Side-chain swaps in a nanobody against Aca2

The target is the anti-CRISPR-associated protein Aca2 from Gammaproteobacteria.

Target sequence: MTHYELQALRKLLMLEVSEAAREIGDVSPRSWQYWESGRSPVPDDVANQIRNLTDMRYQLLELRTEQIEKAGKPIQLNFYRTLDDYEAVTGKRDVVSWRLTQAVAATLFAEGDVTLVEQGGLTLE

Starting nanobody, numbered sequentially rather than by an antibody scheme: DVQLVESGGGLVQPGGSLRLSCAASESLSSIVLMAWYRQGPGEQRELVAVILNNRLEIYADSVKGRFTISRDNAKNMVYLLMSNLRPEDTAVYYCNRGSKGPWGQGTQVTVSS

Predicted structure:
């Protein structure tokens, strides 16, 4: 995995550097930045974990697309702007789960498949 | 590399239950994603269940409400509790980290009357 590919996948998952460093790398933000700058090679385990999360993002998109097609009409998805908002609705304080939910919702919205709301929409658990 | 070993498969009657186990060679606490897949005879391997940390659980529609994924980081174990088993659940079951390989030996589940 190249340093550009690592950065691209982190951004695709909507993770901040500090979040990816802690949750995926178990390292400081500075160590993660060394990987993304090309100063240090990307560890194989880190590359595997972010690829696996990215592949799961695609699998979730496929599942939600099937739900939208079955509904036959536009659906509204909750978009949780903060971890606190995500926790308030789901009862879960997990950064990766929150960011993955955001990434899926944003993609479906951008493709014209859903509208986004702050509350009262479908929860993507 | 973390080594993963599946166990707990067997022959069971329709409507029965099994618990599959996935033993990790090292701590799971640093591993965000764990998943179960299955492959029936002549079929493609399919996703069955995913756990992100201990908090987000995702299931294939075919097993939702019948299967439960869980993990015990203290024991370095991932589990798949299967209930109300059907003949179509017959497959080799694999655990991994959401990767597309390499795959372990898996554990055979056979549901037959």
């Amino acid at each position: 995995m190249t340093h550009y590919e690592l950065q691209a996948l982190r951004k695709l998952l909507m993770l901040e550097v500090s979040e990816a460093a802690r949750e995926i790398g178990d390292v400081s933000p500075r160590s993660w930045q060394y990987w993304e700058s090309g100063r240090s090679p990307v560890p194989d385990d880190v590359a595997n974990q972010i690829r696996n999360l990215t592949d799961m993002r695609y699998q979730l998109l496929e599942l939600r697309t099937e739900q939208i097609e079955k509904a036959g009409k536009p659906i509204q998805l909750n978009f949780y702007r903060t971890l606190d908002d995500y926790e308030a609705v789901t009862g879960k304080r997990d950064v990766v789960s929150w960011r993955l939910t955001q990434a899926v919702a944003a993609t479906l919205f951008a493709e014209g498949d859903v509208t986004l709301v702050e509350q009262g929409g479908l929860t993507l658990e | 590399d973390v080594q993963l070993v599946e166990s707990g498969g067997g022959l069971v009657q329709p409507g029965g239950s099994l618990r599959l186990s996935c033993a990790a060679s090292e701590s799971l606490s640093s591993i965000v994603l764990m998943a179960w897949y299955r492959q029936g005879p002549g079929e493609q391997r399919e996703l069955v269940a995913v756990i992100l940390n201990n908090r987000l659980e995702i299931y294939a529609d075919s097993v939702k409400g019948r299967f439960t994924i869980s993990r015990d980081n203290a024991k370095n174990m991932v589990y798949l509790l299967m209930s109300n088993l059907r003949p179509e659940d017959t497959a080799v079951y694999y655990c991994n980290r959401g990767s597309k390989g390499p795959w372990g030996q898996g554990t055979q589940v056979t549901v037959s009357s």

All structures and binding outcomes here are computed predictions, not laboratory measurements.

The first mutant is V50I, in the nanobody's CDR2 loop, where valine rests against target M56. It probably binds worse than the starting design, our first baseline, according to the prediction. No reliable placement on the target emerges, so it is only a guess that the extra methyl group crowds a close fit.

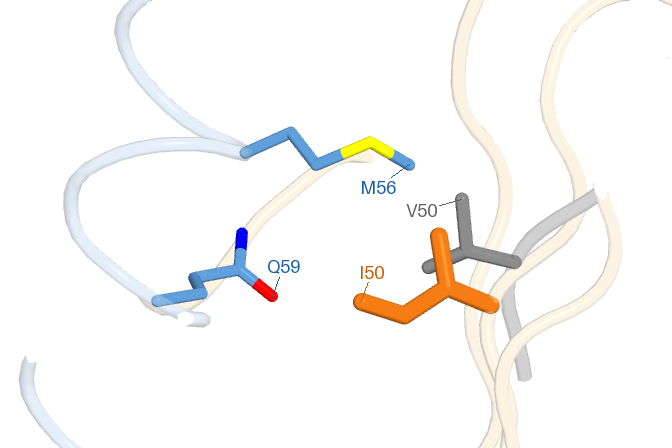
V50I beside target M56 and Q59, with the old side chain gray, the new one orange and target residues blue. Here and below, any dashes link polar atoms that lie close in one sampled model; the text counts only contacts that most of the models share.

S30R changes a CDR1 serine that has a backbone hydrogen bond to target Q49. With this swap, the baseline is predicted to be outperformed. Arginine keeps that bond and reaches target D26, lying against it and forming a salt bridge, which likely explains the gain. S30R joins the baseline.

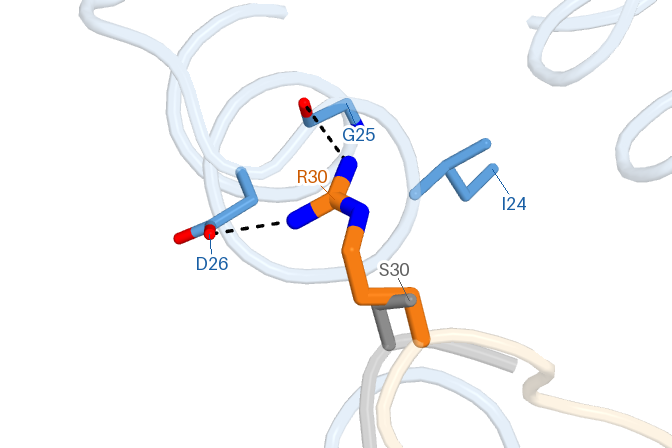
S30R with target I24, G25 and D26.

I58G removes a CDR2 side chain that touches target L60 and E125. The nanobody is expected to bind less tightly. Its bound position becomes uncertain, plausibly because glycine leaves nothing to cover the target's hydrophobic leucine.

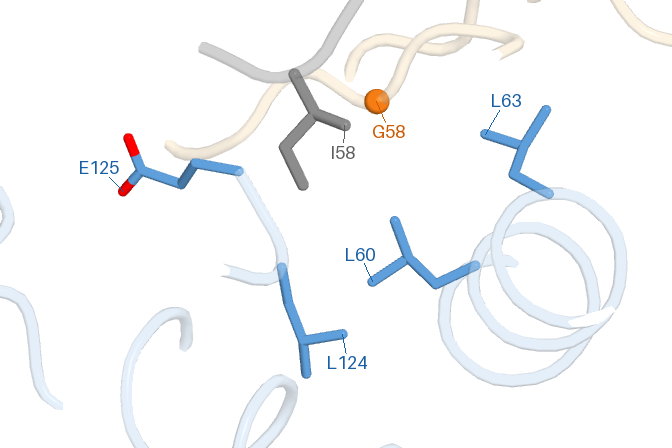
I58G with target L60, L63, L124 and E125.

Next, I31V comes with R55P. I31 in CDR1 grazes target Q49, while R55 in CDR2 lies against target D94 and has a backbone hydrogen bond to target K92. This mutant probably binds worse, as modelled. The Q49 and K92 contacts persist, but target D94 loses its contact with position 55 and its hydrogen bond from binder N53, touching binder N54 instead. Rigid proline may reshape the loop, though neither swap is tested alone.

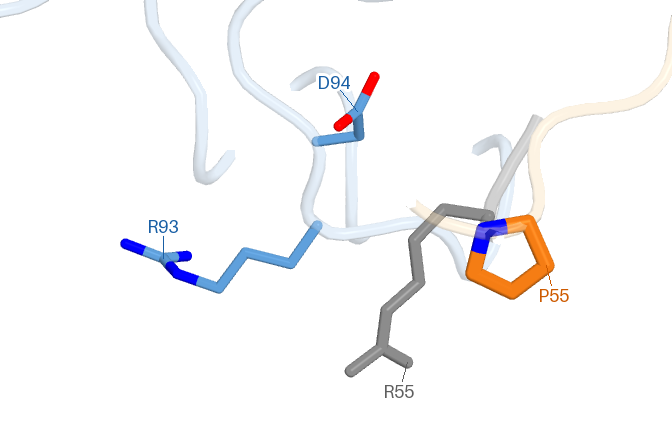
R55P with target R93 and D94.

L52D and I58H replace CDR2 residues that touch the target, L52 at S97 and I58 at L60 and E125. If both go in, the baseline is predicted to remain by far the better binder. The mutant has no convincing docked arrangement. Burying polar groups in place of hydrophobic ones is likely costly, but the blame cannot be divided.

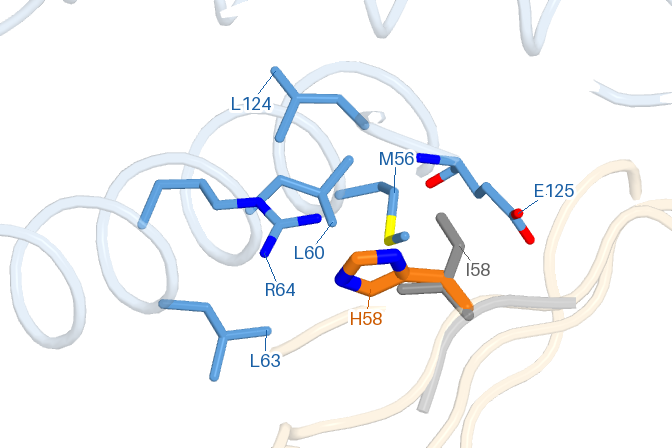
I58H with target M56, L60, L63 and L124.

I31L alters the branching of the residue that brushes target Q49. Binding is expected to be weaker. Leucine brushes Q49 too, while binder V32 gains contact with target L53 and binder L52 leaves target S97. These shifts do not clearly explain the loss.

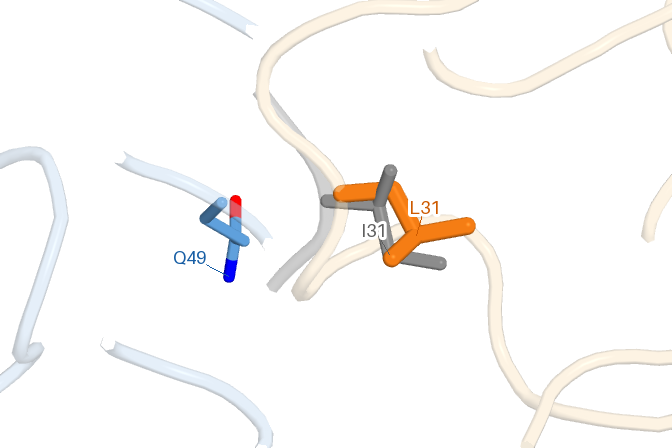
I31L beside target Q49.

G98Q adds a side chain to a CDR3 glycine that only skims target N52. The prediction is that this mutant probably binds worse. Glutamine hardly engages target N52 or D55, although binder S99 gains a backbone hydrogen bond to D55. Binder Y37 and R97 lose hydrogen bonds to target Q59 and N52, respectively, and binder V32 leaves target V96. The disturbance seems to outweigh the gain.

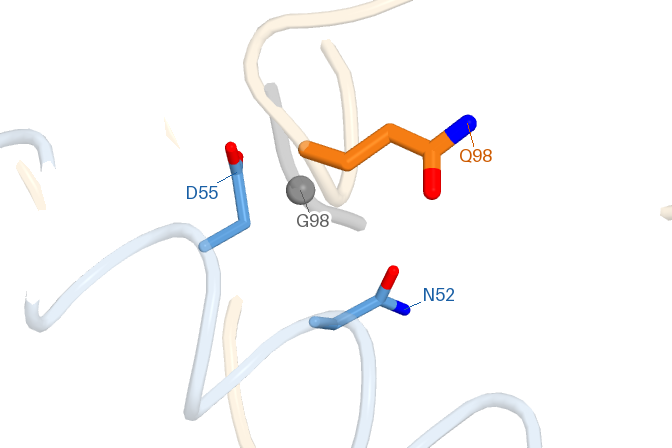
G98Q with target N52 and D55.

I58N puts a small amide where isoleucine meets target L60 and E125. Against this mutant, the baseline is computed to be much the stronger binder. No trustworthy complex results. Together with the glycine and histidine mutants, this suggests that position 58 needs hydrophobic bulk.

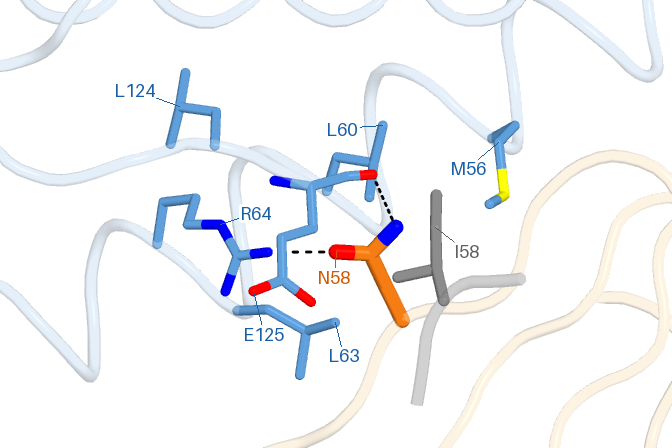
I58N with target L60, L63, L124 and E125.

K100N replaces a CDR3 lysine that forms a salt bridge with target D55. The nanobody is expected to bind about as tightly. Asparagine hydrogen-bonds to the same aspartate, perhaps an even trade because water weakens exposed charge pairs. The baseline keeps K100.

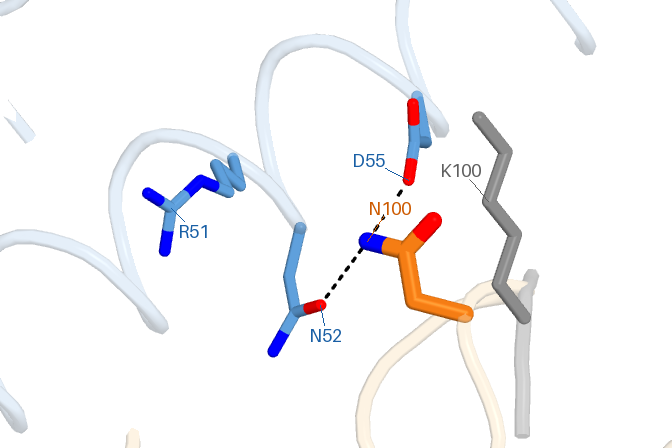
K100N with target R51, N52 and D55.

R55E reverses the charge beside target K92 and D94, and comes with G98Q at the glycine near target N52. The pair probably binds worse in the model, which cannot place it with confidence. G98Q is already unfavorable alone, so this says little about glutamate at 55.

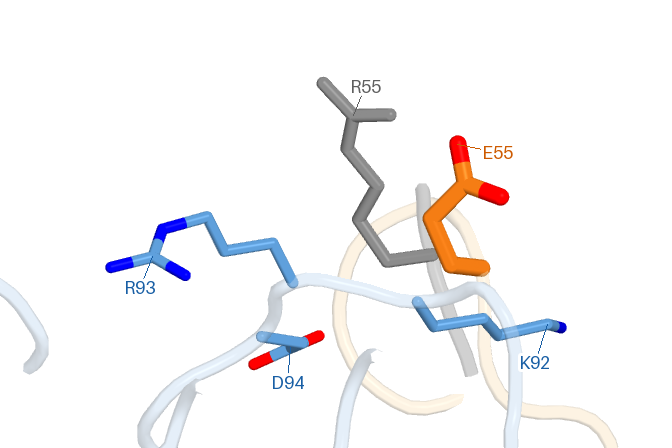
R55E with target K92, R93 and D94.

V32I and L52V are made together. V32 in CDR1 touches target V96 and has a backbone hydrogen bond to target Q49, while L52 rests on target S97. With these swaps, the baseline is predicted to be far outperformed. I32 keeps the bond and nestles against target I24, Q49 and L53, and V52 covers target V96 and S97. Elsewhere, binder L33 gains target N52, binder I58 shifts from target E125 to L124, and binder K64 hydrogen-bonds to the E125 backbone. A closer hydrophobic fit is the likely reason, with the credit belonging to the pair. Both enter the baseline.

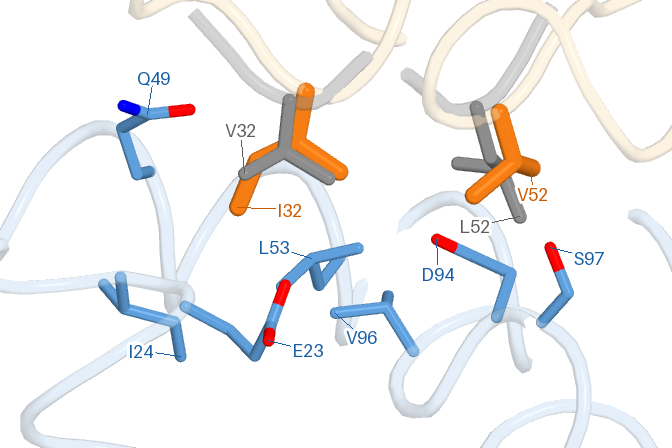
V32I and L52V with target I24, Q49, L53, V96 and S97.

L33W enlarges a CDR1 leucine seated against target N52, L53 and M56. The nanobody is expected to bind far less tightly. Tryptophan retains only M56, which binder V52 now also touches. Binder I32 loses its hydrogen bond to target Q49, and binder Y37 parts from target Q59. The large ring probably wedges the surfaces apart.

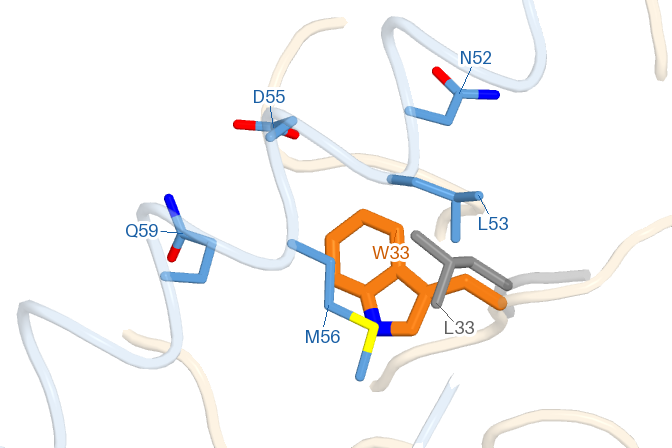
L33W with target N52, L53, M56 and Q59.

V52T exchanges a methyl for a hydroxyl where valine meets target V96 and S97. This mutant is modelled as probably binding worse. Threonine leaves those residues to hydrogen-bond with target D94. Binder N54 and L56 gain contacts, but binder L33 and L47 lose target N52 and M56, respectively, and the hydrogen bond from binder Y37 to target Q59 disappears. Since the shape hardly changes, polarity is the likely cause.

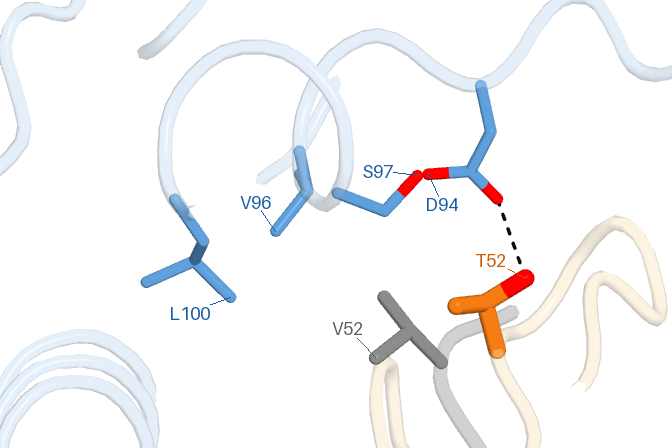
V52T with target D94, V96 and S97.

G98D puts an acid at the glycine lightly touching target N52 and Q59. If it goes in, the baseline is predicted to be roughly matched. Aspartate and binder R97 each gain a hydrogen bond to target N52, but the new charge sits against the likewise negative target D55, and binder L47 leaves target M56. Unlike with glutamine, gains and costs may cancel. G98 stays.

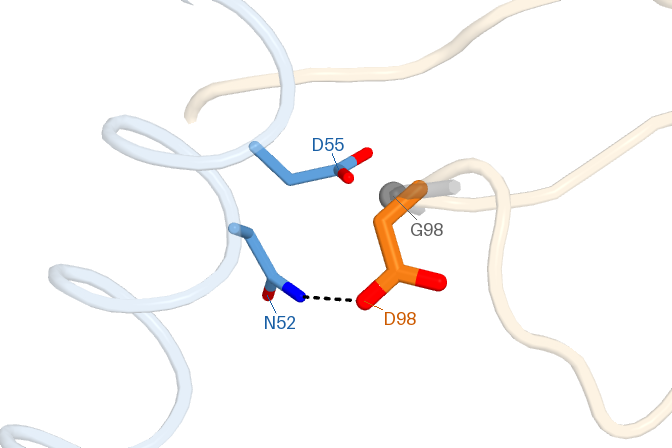
G98D with target N52 and D55.

I32D brings a charge to the position touching target I24, Q49 and L53. Binding is expected to be much weaker. No dependable bound structure appears, presumably because a carboxylate gives up water for little return beside hydrophobic residues.

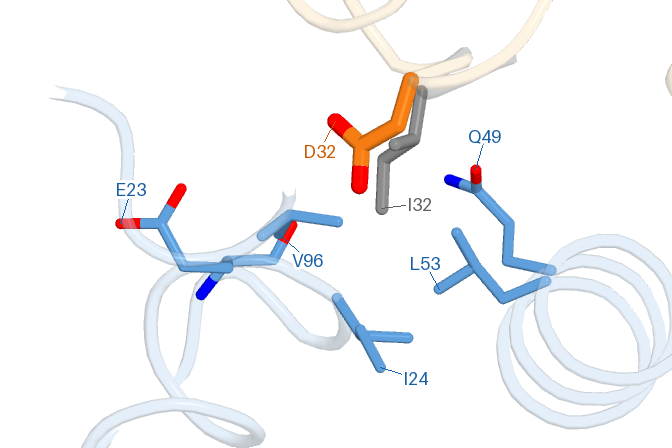
I32D laid onto the earlier design's pose, with target I24, Q49, L53 and V96.

R30H is paired with S99L. In this baseline, R30 forms salt bridges with target D26 and D45 and hydrogen-bonds to the target's G25 backbone, while S99 in CDR3 touches target Q59. The mutant probably binds worse, by the prediction. Histidine keeps only the backbone bond to target Q49, L99 meets target N52 instead of Q59, and binder I58 loses target L124. The missing salt bridges are a plausible cause, though S99L may contribute.

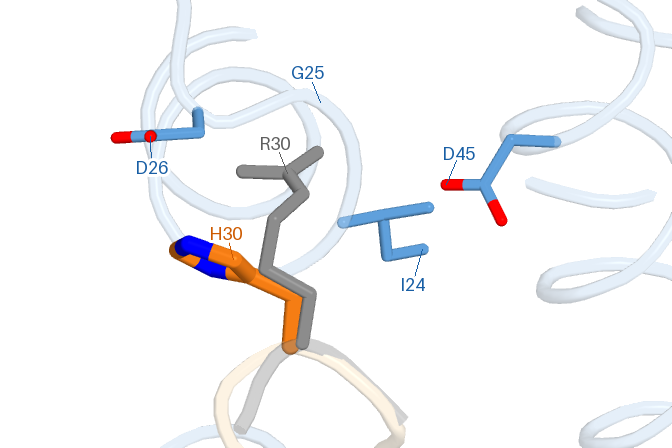
R30H with target G25, D26 and D45.

R30G removes that same arginine, and V52L restores leucine where valine touches target V96 and S97. With both made, the baseline is predicted to be the far better binder. Glycine holds only the backbone bond to target Q49, and leucine merely grazes its target neighbors. Binder L33 loses target N52 and L53, and binder N53 no longer lies against target D94. Lost charge pairing and poorer fit may both matter.

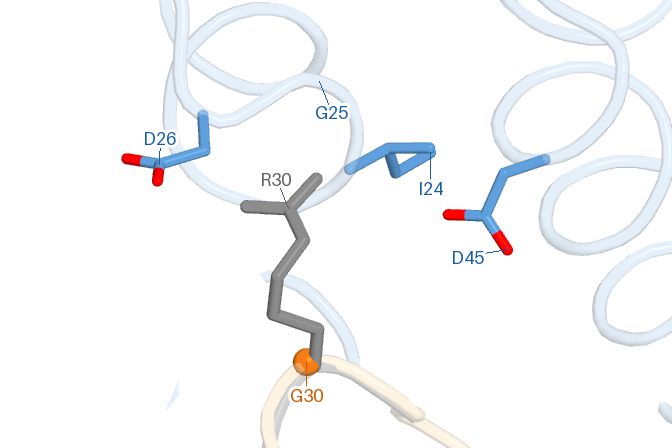
R30G with target G25, D26 and D45.

I32S puts a small polar residue where isoleucine meets target I24, Q49 and L53. The nanobody is expected to bind far less tightly, and its placement is unresolved. Serine is neutral, so this and I32D together point to lost hydrophobic packing more than to charge alone.

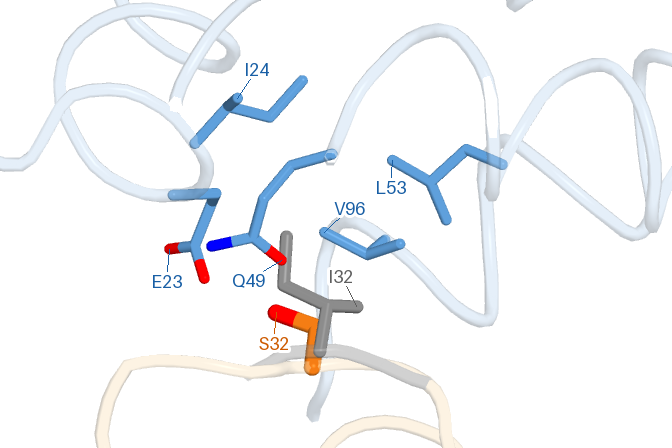
I32S laid onto the earlier design's pose, with target I24, Q49, L53 and V96.

R55T shortens the residue that lies against target D94 and has a backbone hydrogen bond to target K92. This mutant probably binds better, as modelled. Threonine sits against both residues and hydrogen-bonds to target D94 and S97. Its hydroxyl seems to suit this polar spot better than a long, flexible arginine does. R55T is kept.

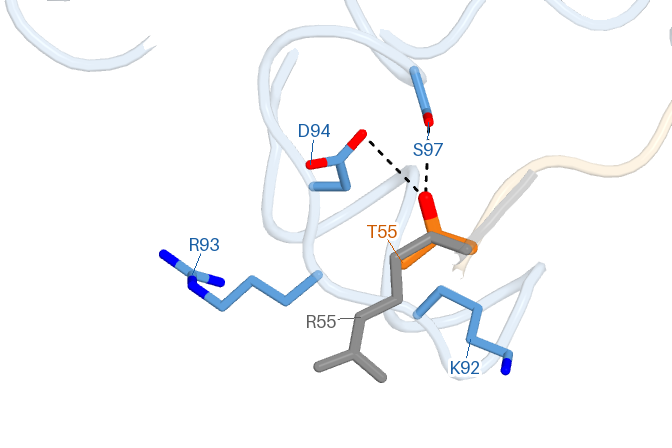
R55T with target K92, D94 and S97.

The best design overall carries S30R, V32I, L52V and R55T. It has a confidently modelled interface and is predicted to bind far better than the start.

Final sequence: DVQLVESGGGLVQPGGSLRLSCAASESLSRIILMAWYRQGPGEQRELVAVIVNNTLEIYADSVKGRFTISRDNAKNMVYLLMSNLRPEDTAVYYCNRGSKGPWGQGTQVTVSS

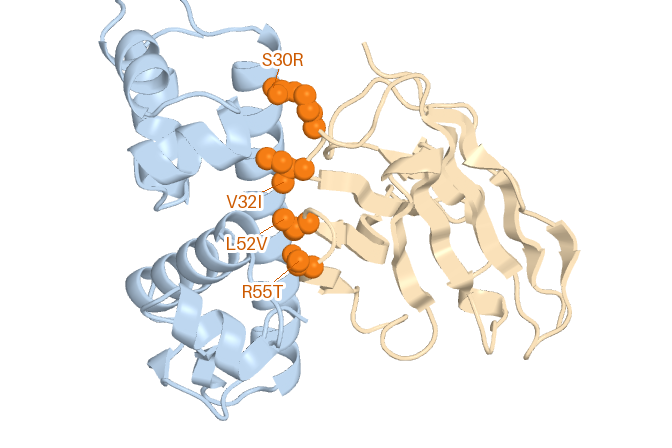
The whole final complex, with the target pale blue, the binder pale orange and side chains that differ from the start as orange spheres.

Against Aca2, the predictions favor a closely fitted hydrophobic center. Binder I32 covers target I24, L53 and V96; binder L33, V50 and framework L47 meet target M56; binder V52 sits on target V96 and S97; and binder I58 rests on target L60 and L124. Around this center they favor well-matched polar groups: arginine at 30 to reach target D26 and D45, and threonine at 55 to hydrogen-bond with target D94 and S97. Binder N53 and framework Y37, D61 and K64 add further modelled hydrogen bonds, though no swap tests them.

CDR3 tolerates aspartate at 98 or asparagine at 100, without predicted gain. The predictions disfavor small or polar residues at 32 and 58, polarity at 52, extra bulk at 33 and 50, and, even though these positions hardly meet the target, leucine at 31 and glutamine at 98.